Mutations of a minibinder against a Bacillales bS18 acetyltransferase

The binder covers a broad surface of [ribosomal protein bS18]-alanine N-acetyltransferase from Bacillales, where a floor of β-strands is bordered by aromatic loops and polar helical faces. Every structure and outcome is computed, so each change in binding is a prediction rather than a measurement.

Target sequence: MSERYTIRPMMPSDIEEVLIVERDAFQMPWIRQAFINELMKNPFAHYLIAVDQEQIVGYCGIWIALHEAHITNIAVLSAHRHQGVGRLLLQAMIRRALALEATSMTLEVRESNTDAQGFYKTFGFKKTGIKEGYYTDNCEDAWIMRLAFS

Starting binder, 84 residues: PSALYRALMASKKELEYLKKNIKSFSRAEQTAILRKNQRFMKDVTLDYKYMPDNFDHLSKEEMDAVADAVYELLGIHSEILQMQ

Computed backbone of the complex, before any changes:
């Protein structure tokens, strides 16, 4: 299982395939230039991809500054969900954040997305706040979840 | 220019002032300024992906200018951290 998928840094040459994952996962996907900006112009950004034999099947991104890490996204192709890819991505990104001396990691998740909330709780994330009406498609609140490393 | 772009330019002036005068600020003051501006940059960047309606009043050209400003500010932020 864990040896099927490899995790590596996202490179600019990966972006076209990452966009396939993005469009599969989201109604309002980032465009190509958004990924280019993150990889080339954001000194705090760190992006990893998950690969099955040469196919990109998922990615994760964080911003790390001032000892705080924030997950920008975790996305896995629908055909590869429930096979531990999201867990592998998050584990690798936590290791990256710790190596960069982060003391915590935060994220936003829809109030209605109880599966993702449960997934993050298995890593020790706890709800620490709410951003009211954060998701403008339906005015849904976001949970702010935080994992403290020390 | 849009209200968002003007807010970004105000943040740029603040970070440039901090950078130029860094020895006049305590580490706690430097951190507070950087955290405020990091949160602002993060919110603008993530709003584009999750709350695109917040940008309905902007043309494509205005959105490009906002994006350019965000990444310029992140560069200045990084430079300030290297000076600490």
């Amino acid at each position: 299982m864990s040896e099927r998928y490899t995790i590596r840094p996202m490179m600019p040459s990966d972006i076209e395939e990452v966009l396939i994952v993005e469009r599969d996962a989201f109604q309002m996907p980032w465009i190509r230039q958004a990924f280019i900006n993150e990889l080339m112009k954001n000194p705090f950004a760190h992006y990893l991809i998950a690969v099955d034999q040469e196919q990109i099947v998922g990615y994760c991104g964080i911003w790390i500054a001032l000892h705080e890490a924030h997950i920008t996204n975790i996305a896995v192709l629908s055909a590869h969900r429930h096979q531990g890819v999201g867990r592998l991505l998050l584990q690798a990104m936590i290791r990256r954040a710790l190596a960069l001396e982060a003391t915590s990691m935060t994220l936003e998740v829809r109030e209605s997305n109880t599966d993702a909330q449960g997934f993050y709780k298995t890593f020790g994330f706890k709800k620490t706040g709410i951003k009211e009406g954060y998701y403008t498609d339906n005015c849904e609140d976001a949970w702010i979840m935080r994992l403290a490393f020390s | 220019p849009s209200a968002l772009y003007r807010a970004l330019m105000a943040s740029k002036k603040e970070l440039e002032y901090l950078k130029k005068n860094i020895k006049s600020f305590s580490r706690a003051e430097q951190t507070a300024i950087l955290r405020k501006n990091q949160r602002f940059m993060k919110d603008v960047t993530l709003d584009y992906k999750y709350m695109p309606d917040n940008f309905d009043h902007l043309s494509k050209e205005e959105m490009d200018a906002v994006a350019d400003a965000v990444y310029e500010l992140l560069g200045i932020h990084s430079e300030i951290l290297q000076m600490q």

The binder's helix 2 crosses target strand residues W63, H70 and T72, and the following loop meets target Y134 to T136. Helix 4 lies along target N37 to F44. All mutations are in the binder. Each design is built from and compared with the working design, the best so far, which is initially the starting sequence.

1. T45->H ranks lower. The helix 2 threonine rests against target W63, whereas the histidine variant has no reliably modelled position on the target. The larger ring may be hard to accommodate in these surroundings, but there are no contacts to confirm this.

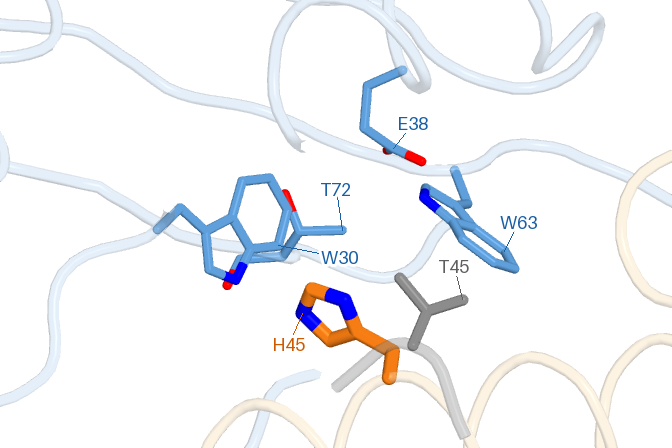
T45->H is laid onto the earlier pose near target W30, E38 and W63, with the old side chain gray, the new one orange and target residues blue. Each close-up shows one of several predicted models, with close polar atoms joined by dashes; only those that persist from model to model count as bonds in the text.

2. L46->S reduces predicted binding. Leucine on helix 2 covers target T72, and with serine the binder's placement becomes uncertain. A small polar side chain probably cannot replace that nonpolar packing.

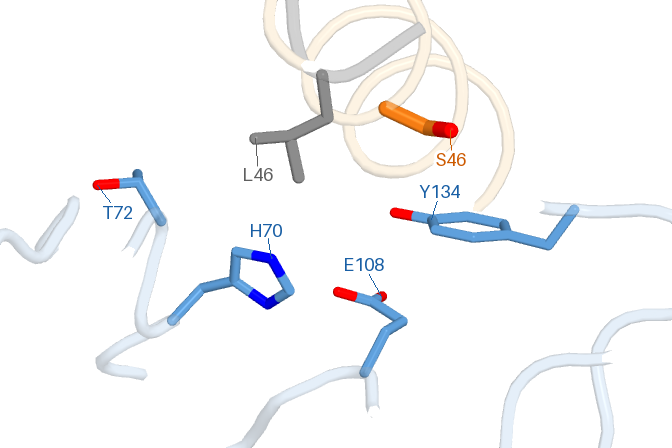
L46->S is shown with target H70, T72 and E108.

3. R35->N gives a predicted loss. This helix 2 arginine forms a salt bridge with target E68, lies against target L66 and hydrogen-bonds to its backbone. No dependable complex emerges with asparagine, which lacks the charge and probably the reach for these interactions.

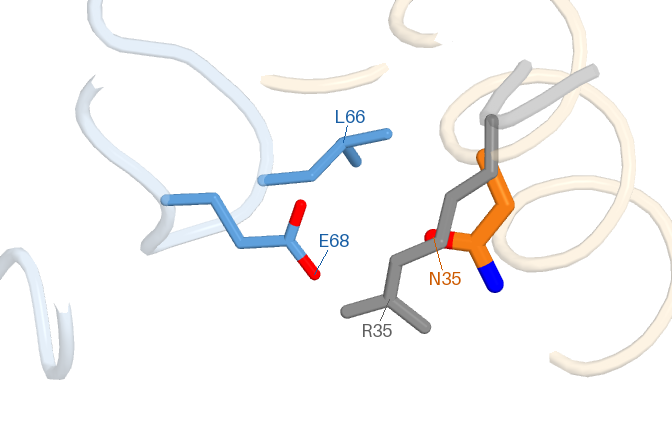
R35->N is overlaid on the earlier pose beside target L66 and E68.

4. With Y71->W, the design ranks lower. The helix 4 tyrosine touches target N37, K41 and N42 and hydrogen-bonds to target E38. The variant cannot be placed reliably, perhaps because tryptophan is bulkier and lacks the hydroxyl.

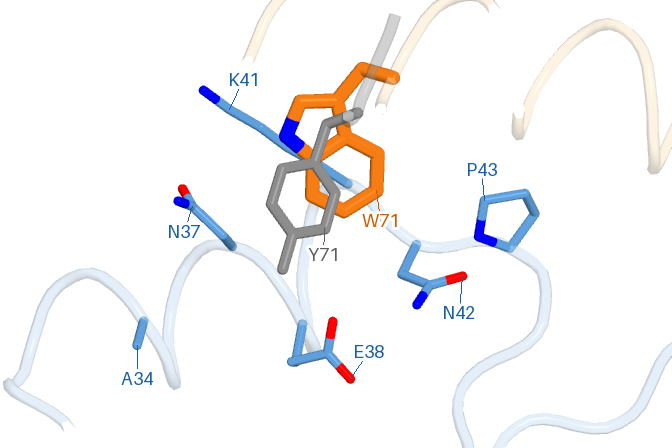
Y71->W is overlaid on the earlier pose among target N37, E38, K41 and N42.

5. M51->N + N54->V reduces predicted binding. The loop methionine lies against target Y134, Y135 and T136, while N54 in binder helix 3 only grazes target T136. The new arrangement is uncertain, and this design alone cannot separate the two mutations.

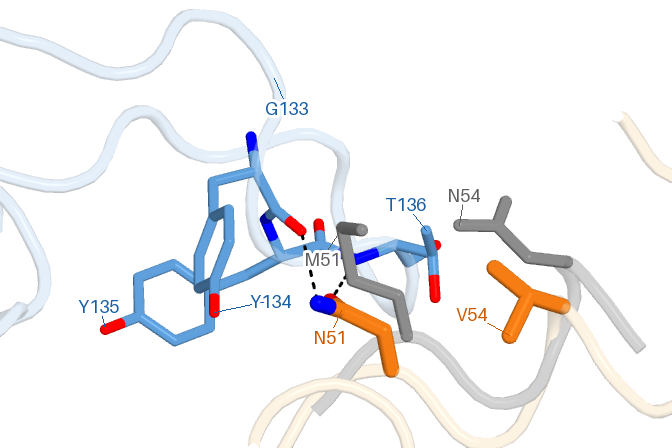
M51->N + N54->V is shown beside target G133 to T136.

6. L34->T + T45->D is a predicted loss. The original helix 2 residues contact target L66 and W63, respectively, and the variant has no well-defined binding mode. Greater polarity may suit those hydrophobic partners poorly, though either mutation could be responsible.

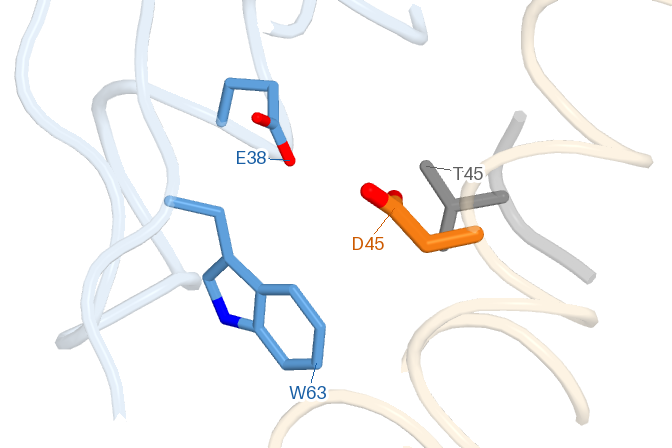
T45->D is shown with target E38 and W63.

7. M51->N alone ranks higher and becomes the working design. Asparagine keeps methionine's packing against target Y135 and T136, and adds hydrogen bonds to the backbone of target Y134 and T136 and to the T136 side chain. Its amide appears to suit this loop's exposed polar groups. The comparison points to N54->V as the liability in design 5.

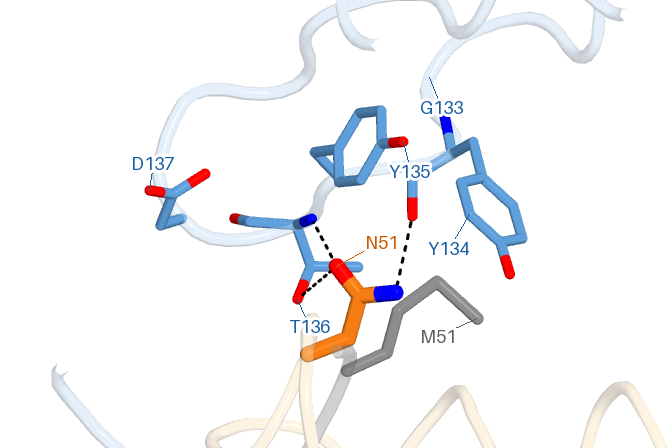
M51->N is shown along target G133 to D137.

8. K42->L gives a large predicted gain and is carried forward. Both side chains reach from helix 2 to target W63 and H70, although leucine gives up a hydrogen bond to H70. A neutral, hydrophobic group probably sits more comfortably against these rings. It also removes a positive charge that lies near target K131 in the starting complex.

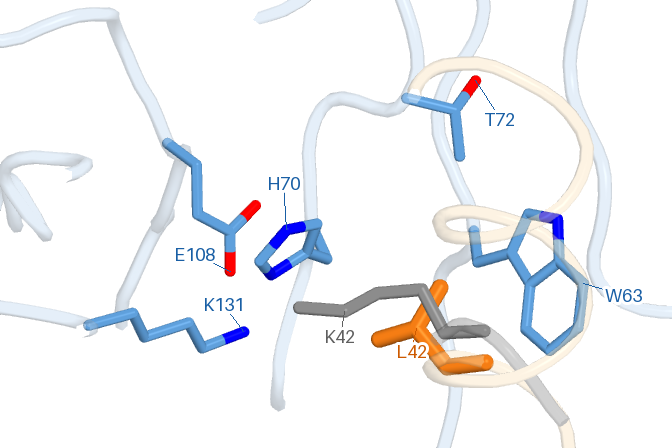
K42->L is shown with target W63, H70 and K131.

9. Predicted binding is reduced by L81->F. Leucine in helix 4 leans on target F44, while phenylalanine meets target L66 instead. The new contact apparently does not compensate for the old one, although both are hydrophobic.

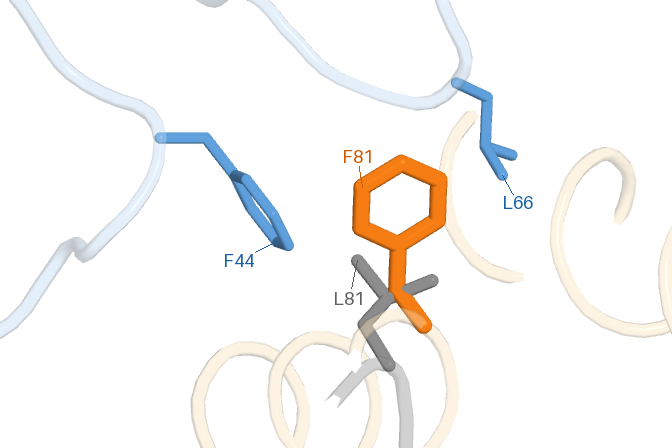
L81->F is shown with target F44 and L66.

10. S24->D leaves predicted binding essentially unchanged and is not kept. Neither residue makes a lasting target contact from this helix 1 position. Binder D53 gains a contact with target M28, without evident benefit.

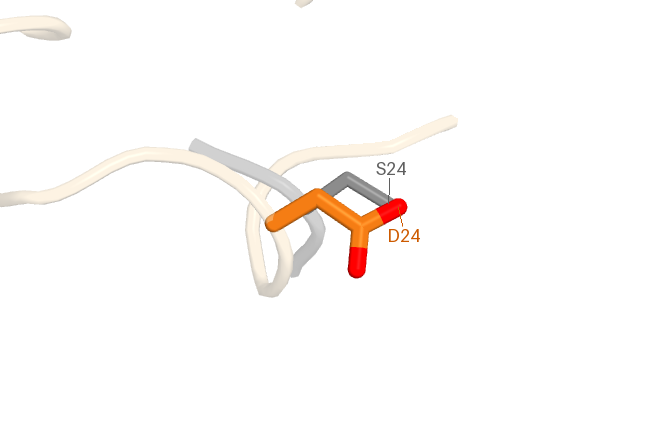
S24->D is shown with no target residue close enough to draw.

11. R35->W + L46->I ranks far lower. Tryptophan touches target L66 and E68 but forfeits arginine's backbone hydrogen bond and salt bridge. Isoleucine retains leucine's contacts with target H70 and T72, while binder Y71 loses its packing against target E38. The missing polar interactions at position 35 are a plausible cause, consistent with design 3, but neither mutation is isolated.

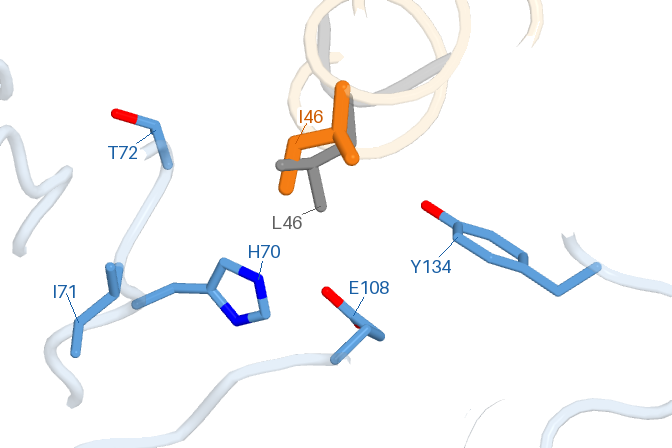
L46->I is shown with target H70, I71 and T72.

12. L42->M + N54->Y produces a large predicted loss. Beforehand, leucine sits against target W63 and H70 and asparagine brushes target T136; afterwards, the complex is poorly defined. A more flexible chain at 42 or a bulky ring at 54 could each contribute.

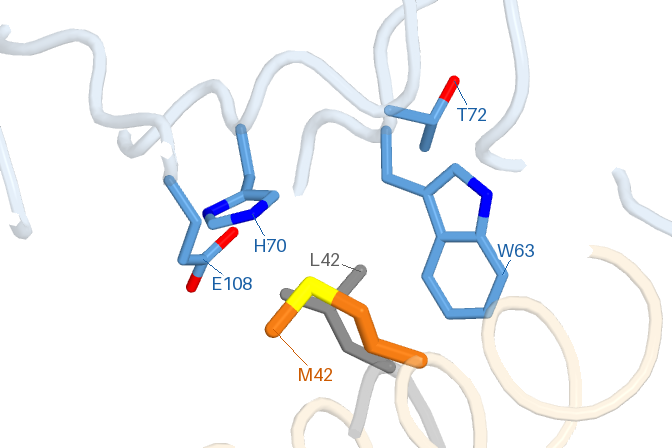
L42->M is shown with target W63, H70 and T72.

13. With K49->R + Y50->R, predicted binding is about unchanged. In helix 2, R49 preserves lysine's salt bridge to target E22 and hydrogen bond to target Y59 but loses contact with target F26. R50 keeps tyrosine's hydrogen bond to the target T72 backbone, exchanging the one to target N73 for a salt bridge with target E108 and a hydrogen bond to target Y134. Binder L34 also gains packing against target L66. These changes appear to balance, and the working design stays.

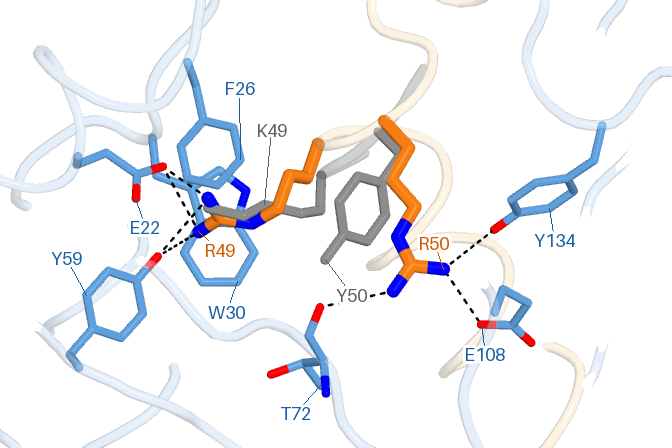
K49->R + Y50->R is shown with target E22, Y59, T72, E108 and Y134.

14. R35->N + L42->I greatly reduces predicted binding. Arginine engages target L66 and E68, and leucine covers target W63 and H70, but the variant's contacts cannot be established. R35->N is already unfavorable alone; whether β-branched isoleucine adds to the loss is unresolved.

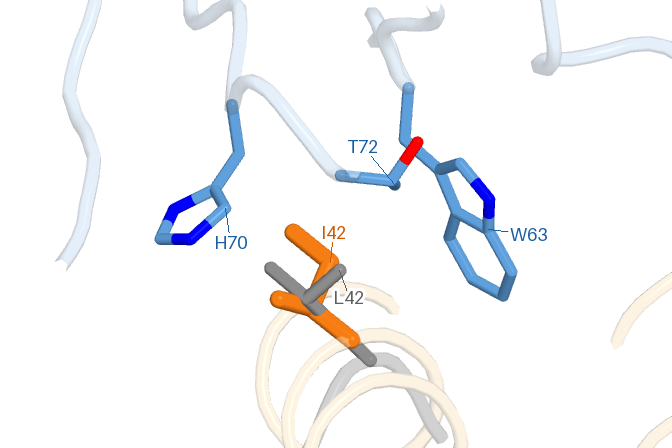
L42->I is shown beside target W63, H70 and T72.

15. L42->W + L74->W ranks far lower. Position 42 still meets target W63 and H70, and position 74 in helix 4 still meets target N42, F44 and W63. Binder L34 and L81 even gain contacts with target L66, as does binder L46 with target W63. The contacts do not explain the loss, though crowding by two large rings is possible.

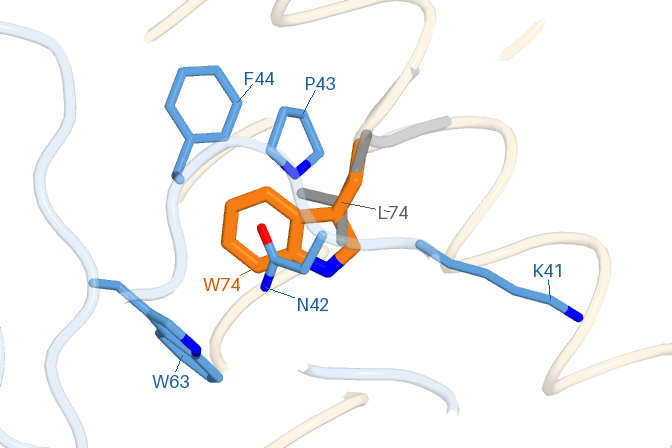
L74->W is shown with target N42, F44 and W63.

16. L34->S ranks about level with the working design and is not retained. Here both leucine and serine only skim target L66, which binder L81 now also contacts. Position 34 seems peripheral in this background.

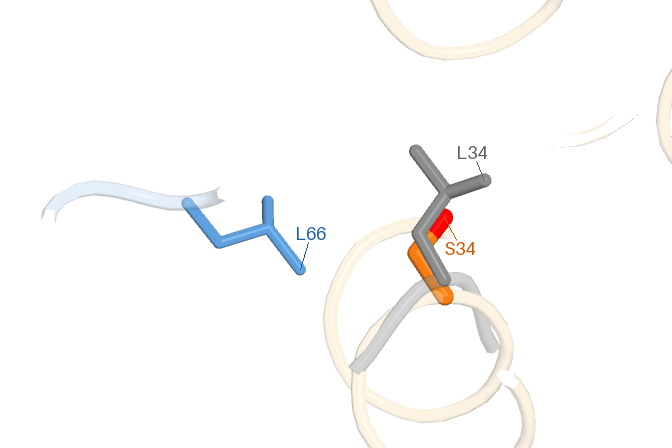
L34->S is shown beside target L66.

17. D53->P + Y71->M gives a large predicted loss. Methionine keeps tyrosine's contacts with target N37 and K41 but loses those with E38 and N42, including the hydrogen bond. Binder S78 also loses contact with target F44. In helix 3, proline grazes target T136 where aspartate has no stable partner. The lost contacts or proline's backbone constraint could each be responsible.

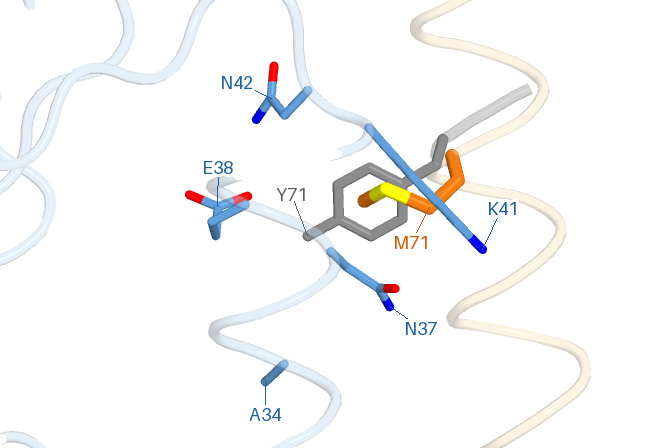
Y71->M is shown with target N37, E38, K41 and N42.

18. Q38->Y + T45->H improves predicted binding, and both mutations are kept. Where glutamine only brushes target W63, A65 and L66, tyrosine settles against them and target F44. Histidine retains threonine's contacts with target W30 and W63 and extends to target E38 and T72. Binder Y50 also gains packing against target T72. The two helix 2 rings may fill the space around target W63 more completely. Since T45->H ranks lower in design 1, either tyrosine outweighs its cost or the altered background suits histidine better.

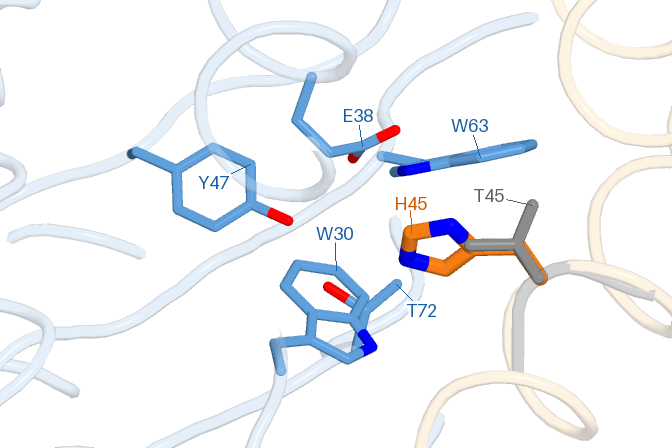
T45->H is shown with target W30, E38, W63 and T72.

Design 18 is the best overall and ranks far higher than the start. It carries Q38->Y + K42->L + T45->H + M51->N.

Final binder: PSALYRALMASKKELEYLKKNIKSFSRAEQTAILRKNYRFMLDVHLDYKYNPDNFDHLSKEEMDAVADAVYELLGIHSEILQMQ

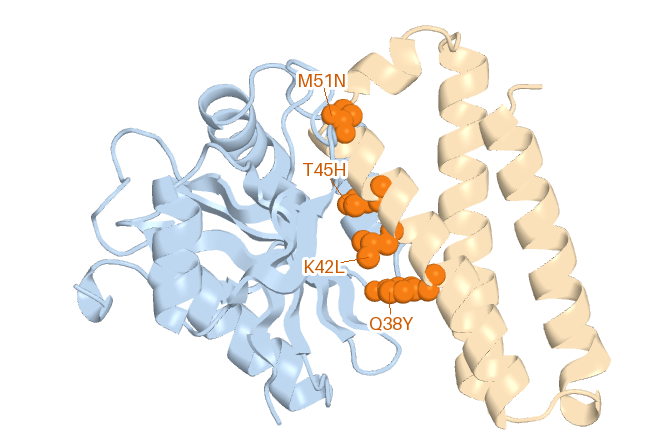
The final complex is shown with the target pale blue, the binder pale orange and the side chains that differ from the start as orange spheres.

The predictions favor a binder that surrounds target W63 with well-fitted nonpolar and aromatic side chains: leucine at 42, the clearest single gain, leucine at 74, and tyrosine at 38 together with histidine at 45. Leucines at 46 and 81 extend the packing to target T72 and F44, respectively.

Around this core, they favor matched polar groups: arginine at 35 for target E68, asparagine at 51 for the loop at target T136, and tyrosine at 71 for target E38. A positive residue at 49 pairs with target E22, and position 50 hydrogen-bonds to the target T72 backbone, with arginines at both tolerated together.

The predictions disfavor lysine at 42, asparagine at 35, serine at 46, valine at 54 alongside N51, tryptophan at 71, phenylalanine at 81, and paired tryptophans at 42 and 74. Added bulk or extra contacts alone do not ensure a predicted gain.